# Nanobody design against a bacterial DUF559 domain-containing protein

The starting design is a 115-residue nanobody whose binding loops, CDR1 to CDR3, lie against helices and a strand of the target, a bacterial DUF559 domain-containing protein. All structures and outcomes here are computed predictions, not measurements.

Target: MTKNKIIPYKPYLKELARELRKNSTIAKVLLWEQIKARRLGFQFHRQVPMDNYIVDFYCHELMLAIEVDGSTHDDEEAVQLDLKRQQKLGNYGVKFLRFEDVDIKNNVENVVKYIEEYIREIE

Starting binder: QVQLVESGGALVQPGGSLRLSCAASGFTFRLAILRWYRQAPGKEREWVAGMFSFDNSASYEDSVKGRFTISRDDARNTVYLQMNSLKPEDTAVYYCNVQPDFDYWGQGTQVTVSS

Predicted starting complex, target first:
């Protein structure tokens, strides 16, 4: 299959991803309602296992990950781990968009417009 | 590359006003999310305000709503934060940030509100 690159992941992440889908934050629910069912013309999936990690939203066709972060950037160690995660997944060719949860809770329509404009630039 | 330079921080009395500026270069405002953060001594950096550049829609952290206004000037490629009715708890170093890259931070500008 040459259409979509398959990124390996640890099998146990399937169960964890299922739990995360059941317990989504309000911001993730709001964004999902806007991008599910190919609403942007591309298929996104929620809580997608990749390597040792789970990505909040992912489109295989675009190799585009969308992450929703909390409104605080607390711990420098947590920031470094997050940068390593993004770097490692980027080595597979994954592109990232990162939004603050407050951007979504206050302005989800504008977040969607941003994503649409970004997709036009990369396709 | 993206460069961000904050300015306008000062010492002010409670109830005073300041306007912070963030001069940006190396990106287009058409597809950007513009943000202000602040970091008080001994605290973690926190989001204060944001704006989507394509339609100027803005949002604010609850404690600053009605007092702070984010705006921009496309001709000068500059983002502003108008801060009114300043309180001692607004004392912090203020940073601007521009997506698509969270790693772009300026040196910040110090705002001190004396009690």
């Amino acid at each position: 299959m040459t259409k979509n690159k398959i990124i390996p992941y640890k099998p146990y992440l399937k169960e964890l991803a299922r739990e995360l889908r059941k317990n989504s934050t309000i911001a993730k629910v709001l964004l999902w309602e806007q991008i599910k069912a190919r609403r942007l013309g591309f298929q996104f999936h929620r809580q997608v296992p990749m390597d040792n990690y789970i990505v909040d939203f992912y489109c295989h066709e675009l190799m585009l990950a969308i992450e929703v972060d909390g409104s605080t950037h607390d711990d420098e160690e947590a920031v470094q781990l997050d940068l390593k995660r993004q770097q490692k997944l980027g080595n597979y060719g994954v592109k990232f968009l990162r939004f603050e949860d407050v951007d979504i809770k206050n302005n989800v329509e504008n977040v969607v417009k941003y994503i649409e404009e970004y997709i036009r630039e990369i396709e | 590359q993206v460069q961000l330079v904050e300015s306008g921080g000062a010492l002010v009395q409670p109830g005073g006003s300041l306007r912070l500026s963030c001069a940006a270069s190396g990106f287009t405002f058409r597809l950007a999310i513009l943000r202000w953060y602040r970091q008080a001594p001994g605290k973690e950096r926190e989001w204060v305000a944001g704006m989507f550049s394509f339609d100027n829609s803005a949002s604010y952290e609850d404690s600053v709503k009605g007092r702070f206004t984010i705006s921009r000037d496309d001709a000068r490629n500059t983002v502003y934060l108008q801060m009114n009715s300043l309180k001692p708890e607004d004392t912090a170093v203020y940073y601007c940030n521009v997506q698509p890259d969270f790693d772009y931070w300026g040196q910040g500008t110090q705002v001190t509100v004396s009690s």

Numbering is sequential along each chain, not by an antibody scheme, and all changes are to the binder.

In CDR1, L31 and I33 pack around target Y114, while R30 and R35 form salt bridges with target E121 and D103. In CDR2, F52 and F54 rest on the helix carrying target N110, which hydrogen-bonds to binder D55 and S57. In CDR3, Q99 and F102 meet target R98. Framework residues Y37 and W47 reach target E100 and V102.

## Design 1

Problem: Suppose F52→I + S59→G + F102→Y were introduced. What would happen to binding?

Solution: It would probably weaken. Binder F52 packs on target N110 and V111, S59 grazes target N106, and F102 lies on target R98. The variant has no reliable pose, and no single change can be blamed. The starting design stays.

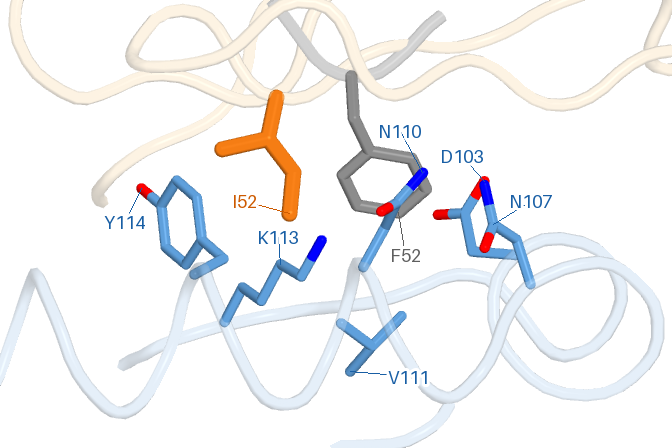
F52→I near target N110 and V111, with the old side chain gray, the new one orange and target residues blue. In every panel, a dashed line is a polar contact in that particular model; the discussion ignores those that don't recur across predictions.

## Design 2

Problem: If F52→Y is introduced alone, does predicted binding go down?

Solution: No, it goes up. The ring moves from target N110 and V111 to F99 and Y114, and its new hydroxyl plausibly helps by hydrogen-bonding to target D103. Binder L31 and S59 gain hydrogen bonds to target Y114 and D103, though D55 loses its bond and F102 leaves target R98. This becomes the best design so far.

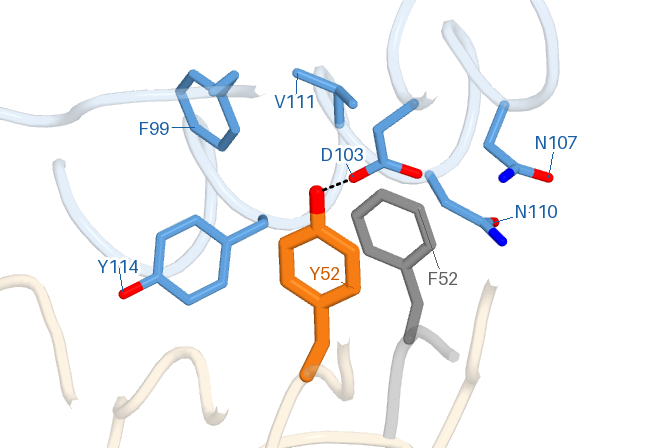
F52→Y with target F99, D103 and Y114.

## Design 3

Problem: Can the F102→R variant out-bind the best design so far?

Solution: No, it is predicted to fall far short. Binder F102 has no steady contact to lose, yet arginine leaves no dependable pose. The contacts do not explain this, though repulsion from target R98 is possible.

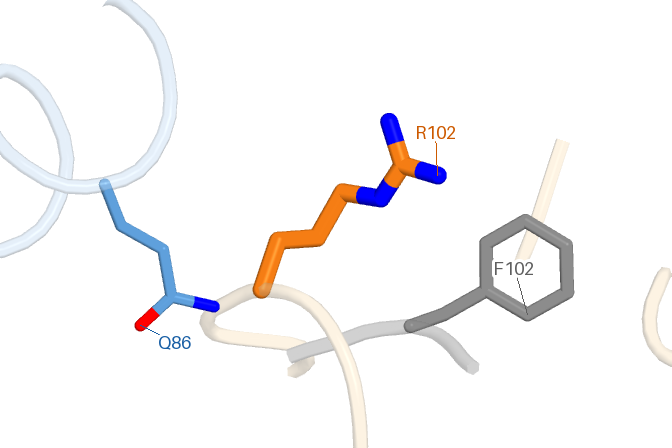
F102→R overlaid on the earlier pose, beside target Q86.

## Design 4

Problem: What is the expected binding outcome of S57→G?

Solution: Probably diminished binding. Binder S57 only brushes target N110, and glycine makes no lasting contact. So small a loss explains little, but glycine may loosen this version of CDR2. The Y52 design stays.

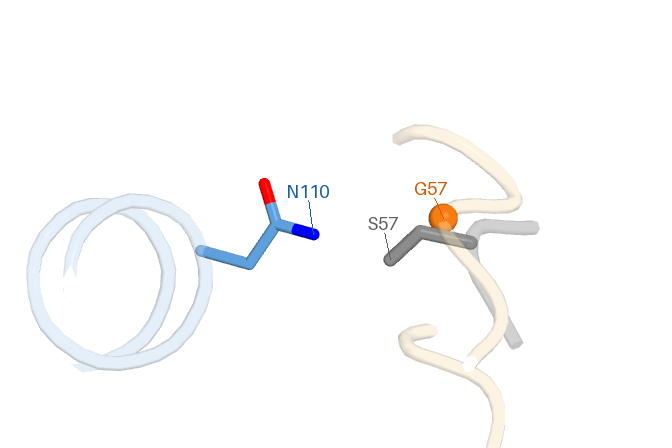
S57→G beside target N110.

## Design 5

Problem: Suppose D55→N were introduced into CDR2. What would happen to binding?

Solution: It would likely improve. Binder D55 hardly reaches target K113, whereas N55 hydrogen-bonds to target N110. A neutral amide can both donate and accept hydrogen bonds, which may suit that partner. N55 joins Y52 in the best design so far.

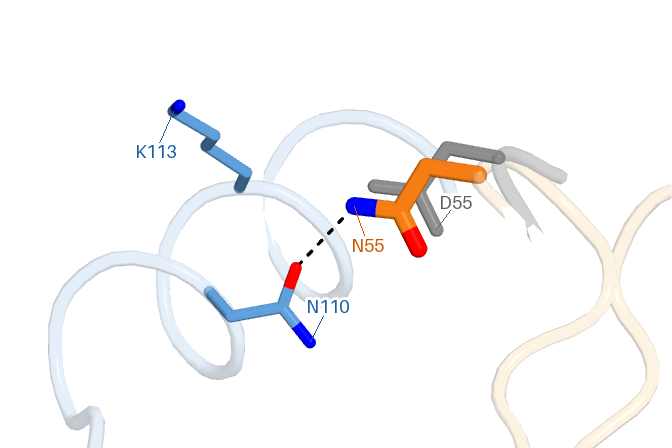
D55→N with target N110 and K113.

## Design 6

Problem: If S57→G is introduced with N55 in place, does predicted binding go down?

Solution: Yes, it drops sharply. Serine and glycine both skim target N110, but binder Y52 trades target F99 for N110, and F54 loses target E117. Glycine seems to unsettle the neighboring rings here, and S57 stays.

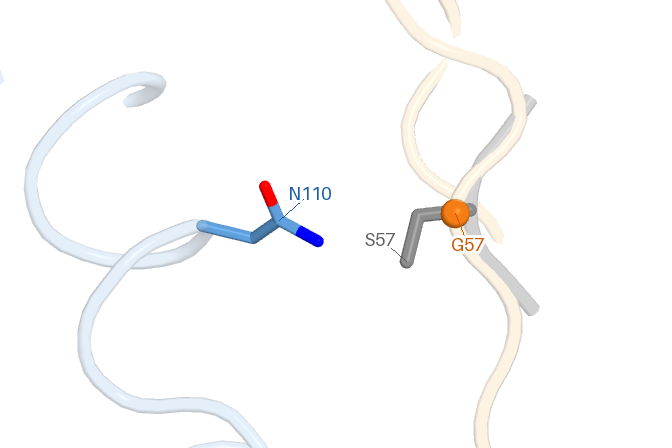
S57→G near target N110.

## Design 7

Problem: Can the F102→L variant out-bind the best design so far?

Solution: No, the prediction is roughly a tie. Binder F102, now back on target R98, gives way to a leucine that packs on both R98 and Q86. An aromatic ring appears unnecessary here, but the change is not kept.

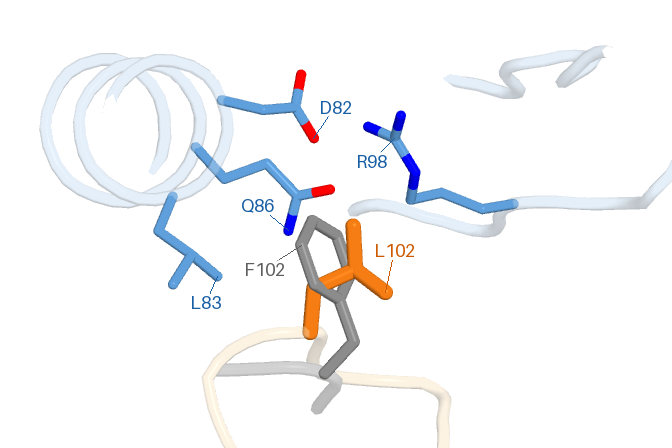
F102→L with target Q86 and R98.

## Design 8

Problem: What is the expected binding outcome of F102→Y?

Solution: Probably unchanged binding. Tyrosine gives up the packing on target R98 and only grazes target L83 and Q86, suggesting that this packing contributes little. F102 stays.

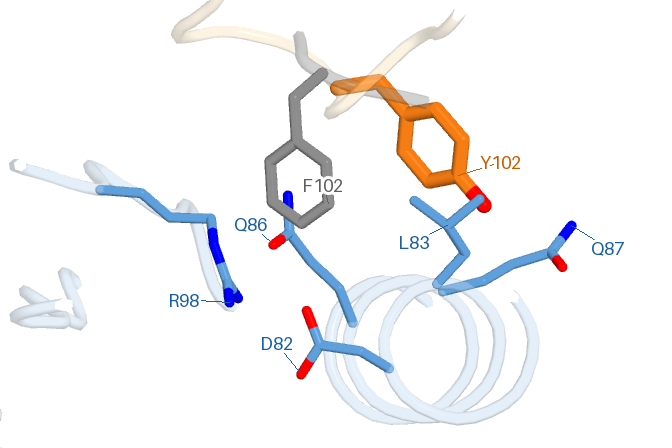
F102→Y with target L83, Q86 and R98.

## Design 9

Problem: Suppose S57→R were introduced. What would happen to binding?

Solution: It would probably weaken greatly. Binder S57 sits at the edge of target N110, and with arginine no trustworthy pose emerges. A long, charged side chain may not fit there, and it is not kept.

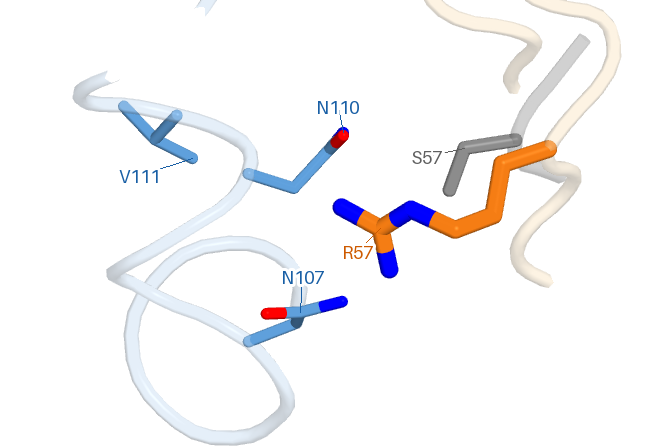
S57→R overlaid on the earlier pose, near target N107, N110 and V111.

## Design 10

Problem: If I33→R is introduced into CDR1, does predicted binding go down?

Solution: Yes, it drops steeply. Binder I33 packs on target F99 and Y114, while the arginine variant finds no reliable pose. Burying a charge against these rings is probably costly, so I33 stays.

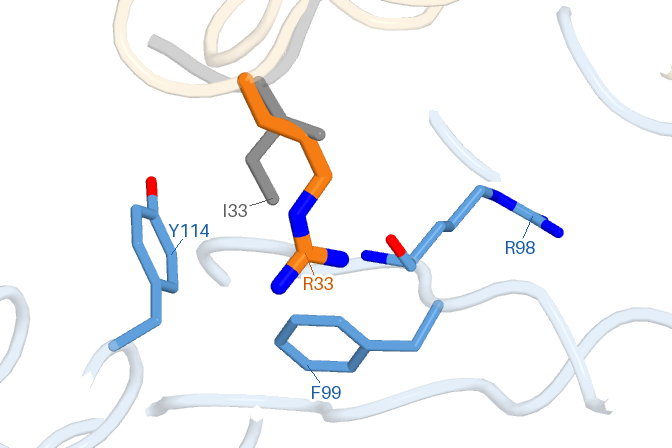
I33→R overlaid on the earlier pose, with target F99 and Y114.

## Design 11

Problem: Can the R35→Y variant out-bind the best design so far?

Solution: No, it is expected to fall well short. Binder R35 hydrogen-bonds to the backbone of target R98. Tyrosine instead packs on target E100 and bonds to target D103, but binder L31, E44 and Y52 lose target E121, D74 and F99, respectively. A flexible, positive side chain likely suits this acidic patch better, and R35 stays.

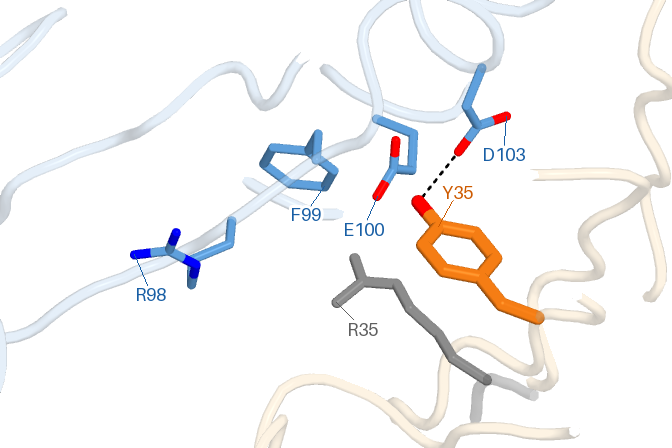
R35→Y with target R98, E100 and D103.

## Design 12

Problem: What is the expected binding outcome of Y52→R?

Solution: Probably much diminished binding. Binder Y52 packs on target F99 and Y114 and bonds to target D103. Arginine could in principle pair with that aspartate, yet no dependable pose results, suggesting the site needs an uncharged ring. Y52 stays.

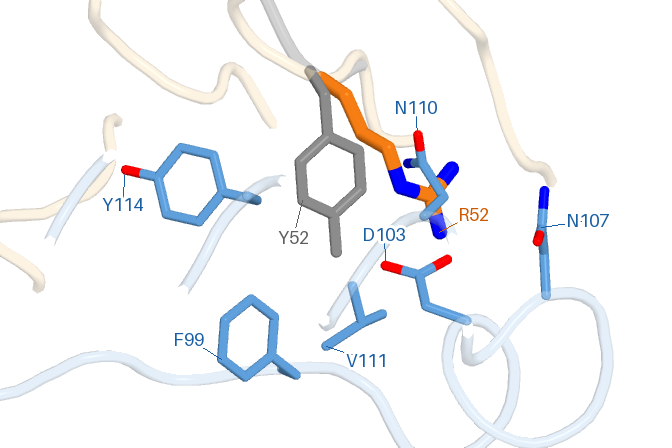
Y52→R overlaid on the earlier pose, with target F99, D103 and Y114.

## Design 13

Problem: Suppose S59→K were introduced into CDR2. What would happen to binding?

Solution: It would likely weaken a great deal. Binder S59 hydrogen-bonds to target D103. Lysine offers a complementary charge but yields no credible pose, perhaps because it is too long. S59 stays.

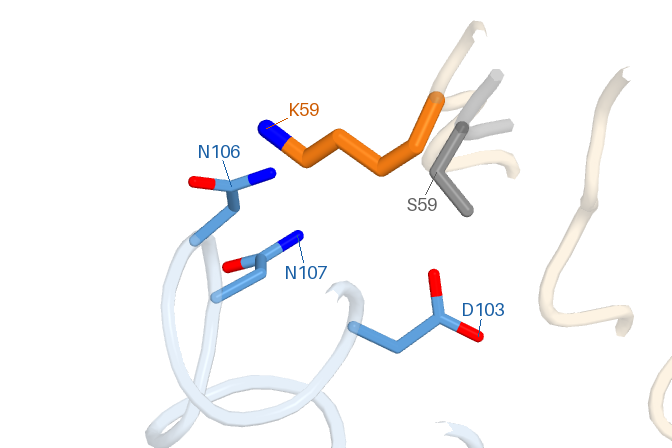
S59→K with target D103, N106 and N107.

## Design 14

Problem: If R30→S + L31→F + Y52→H + F54→Q are introduced, does predicted binding go down?

Solution: Yes, it drops heavily. Binder R30 forms salt bridges with target E117 and E121, while L31, Y52 and F54 surround target Y114. The variant cannot be placed reliably. Lost charge and disrupted packing may both contribute, but their effects cannot be separated. None of the changes is kept.

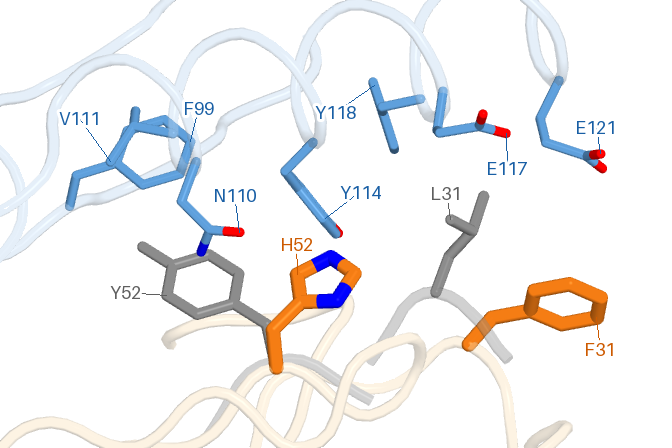
Y52→H + L31→F overlaid on the earlier pose, with target F99, Y114 and Y118.

## Design 15

Problem: Can the Y52→F + A58→T + P100→G + D103→S variant out-bind the best design so far?

Solution: Yes, it is predicted to. The pose shifts, and binder F52, lacking the hydroxyl that bonded to target D103, packs on target N107, N110, V111 and Y114. Target D103 now meets binder I33 and forms a salt bridge with R35, which leaves the target R98 backbone.

Binder T58 newly grazes target N107. In CDR3, G100 gives up proline's packing on target Y118, and S103 loses faint contacts with target L83 and Q86. No one change can take the credit, and all four enter the best design so far.

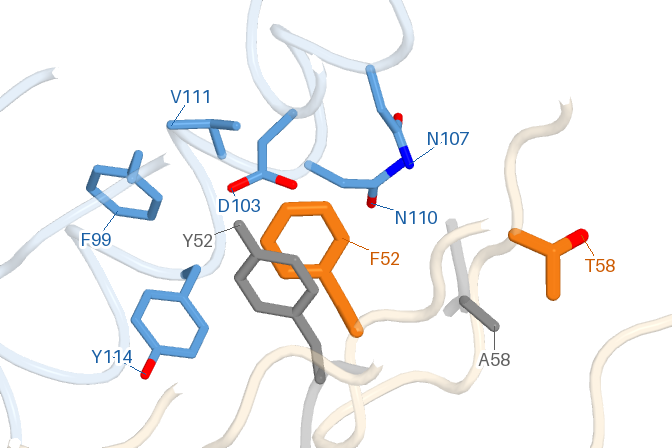
Y52→F + A58→T with target D103, N107, V111 and Y114.

## Design 16

Problem: What is the expected binding outcome of S53→T + N56→G + S57→G?

Solution: Probably improved binding. Binder positions 53 and 56 make no steady contact before or after. S57 bonds to target N107 and packs on N110, whereas glycine only brushes them, and binder S59 gains packing on target N107. These contacts hardly explain the gain. Since S57→G alone was unfavorable twice, its effect may depend on the surrounding loop and pose. All three changes are kept.

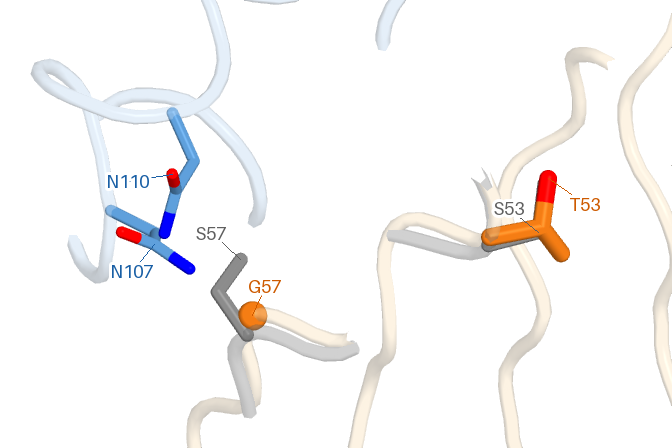
S57→G + S53→T with target N107 and N110.

## Design 17

Problem: Suppose S59→I were introduced. What would happen to binding?

Solution: It would probably weaken. Both side chains pack on target N106 and N107, but framework R45 loses its salt bridge with target D74. The bulkier isoleucine may nudge the binder out of position, and S59 stays.

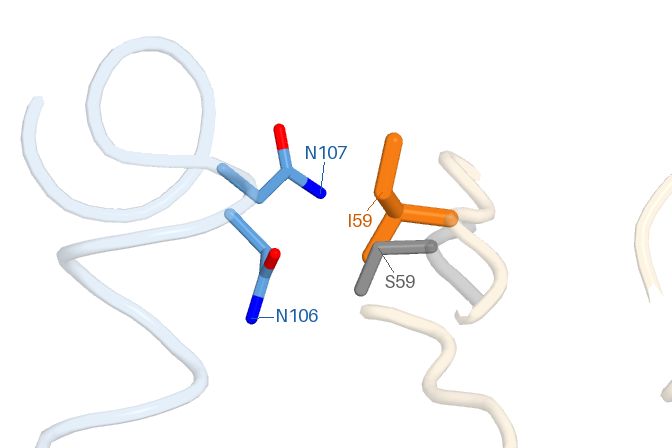
S59→I with target N106 and N107.

## What the target wants from a binder

Design 16 is the best overall, with a confidently modelled interface and predicted binding far better than at the start. It carries S53→T + D55→N + N56→G + S57→G + A58→T + P100→G + D103→S, with position 52 back to phenylalanine.

Final binder: QVQLVESGGALVQPGGSLRLSCAASGFTFRLAILRWYRQAPGKEREWVAGMFTFNGGTSYEDSVKGRFTISRDDARNTVYLQMNSLKPEDTAVYYCNVQGDFSYWGQGTQVTVSS

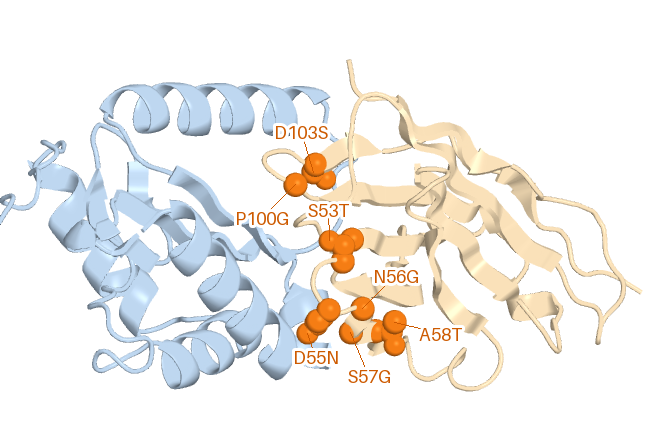
The final complex, with the target pale blue, the binder pale orange and side chains that differ from the start as orange spheres.

The predictions favor hydrophobic packing around target Y114, supplied by binder L31, I33, F54 and an aromatic ring at 52, either phenylalanine or tyrosine depending on context. Beside this core, they favor arginine at binder 35, facing target E100 and D103, and asparagine at 55, bonding to target N110. Binder R30 and R45 add salt bridges to target E121 and D74, though neither is tested alone.

Small residues are favored at binder 57 and 59: serine at 59, and serine at 57 unless glycine comes with other loop changes. Binder 102 tolerates phenylalanine, leucine or tyrosine. The predictions argue against arginine at 33, 52, 57 or 102, tyrosine at 35, and lysine or isoleucine at 59. Despite the target's acidic residues, every added positive charge is predicted to weaken binding.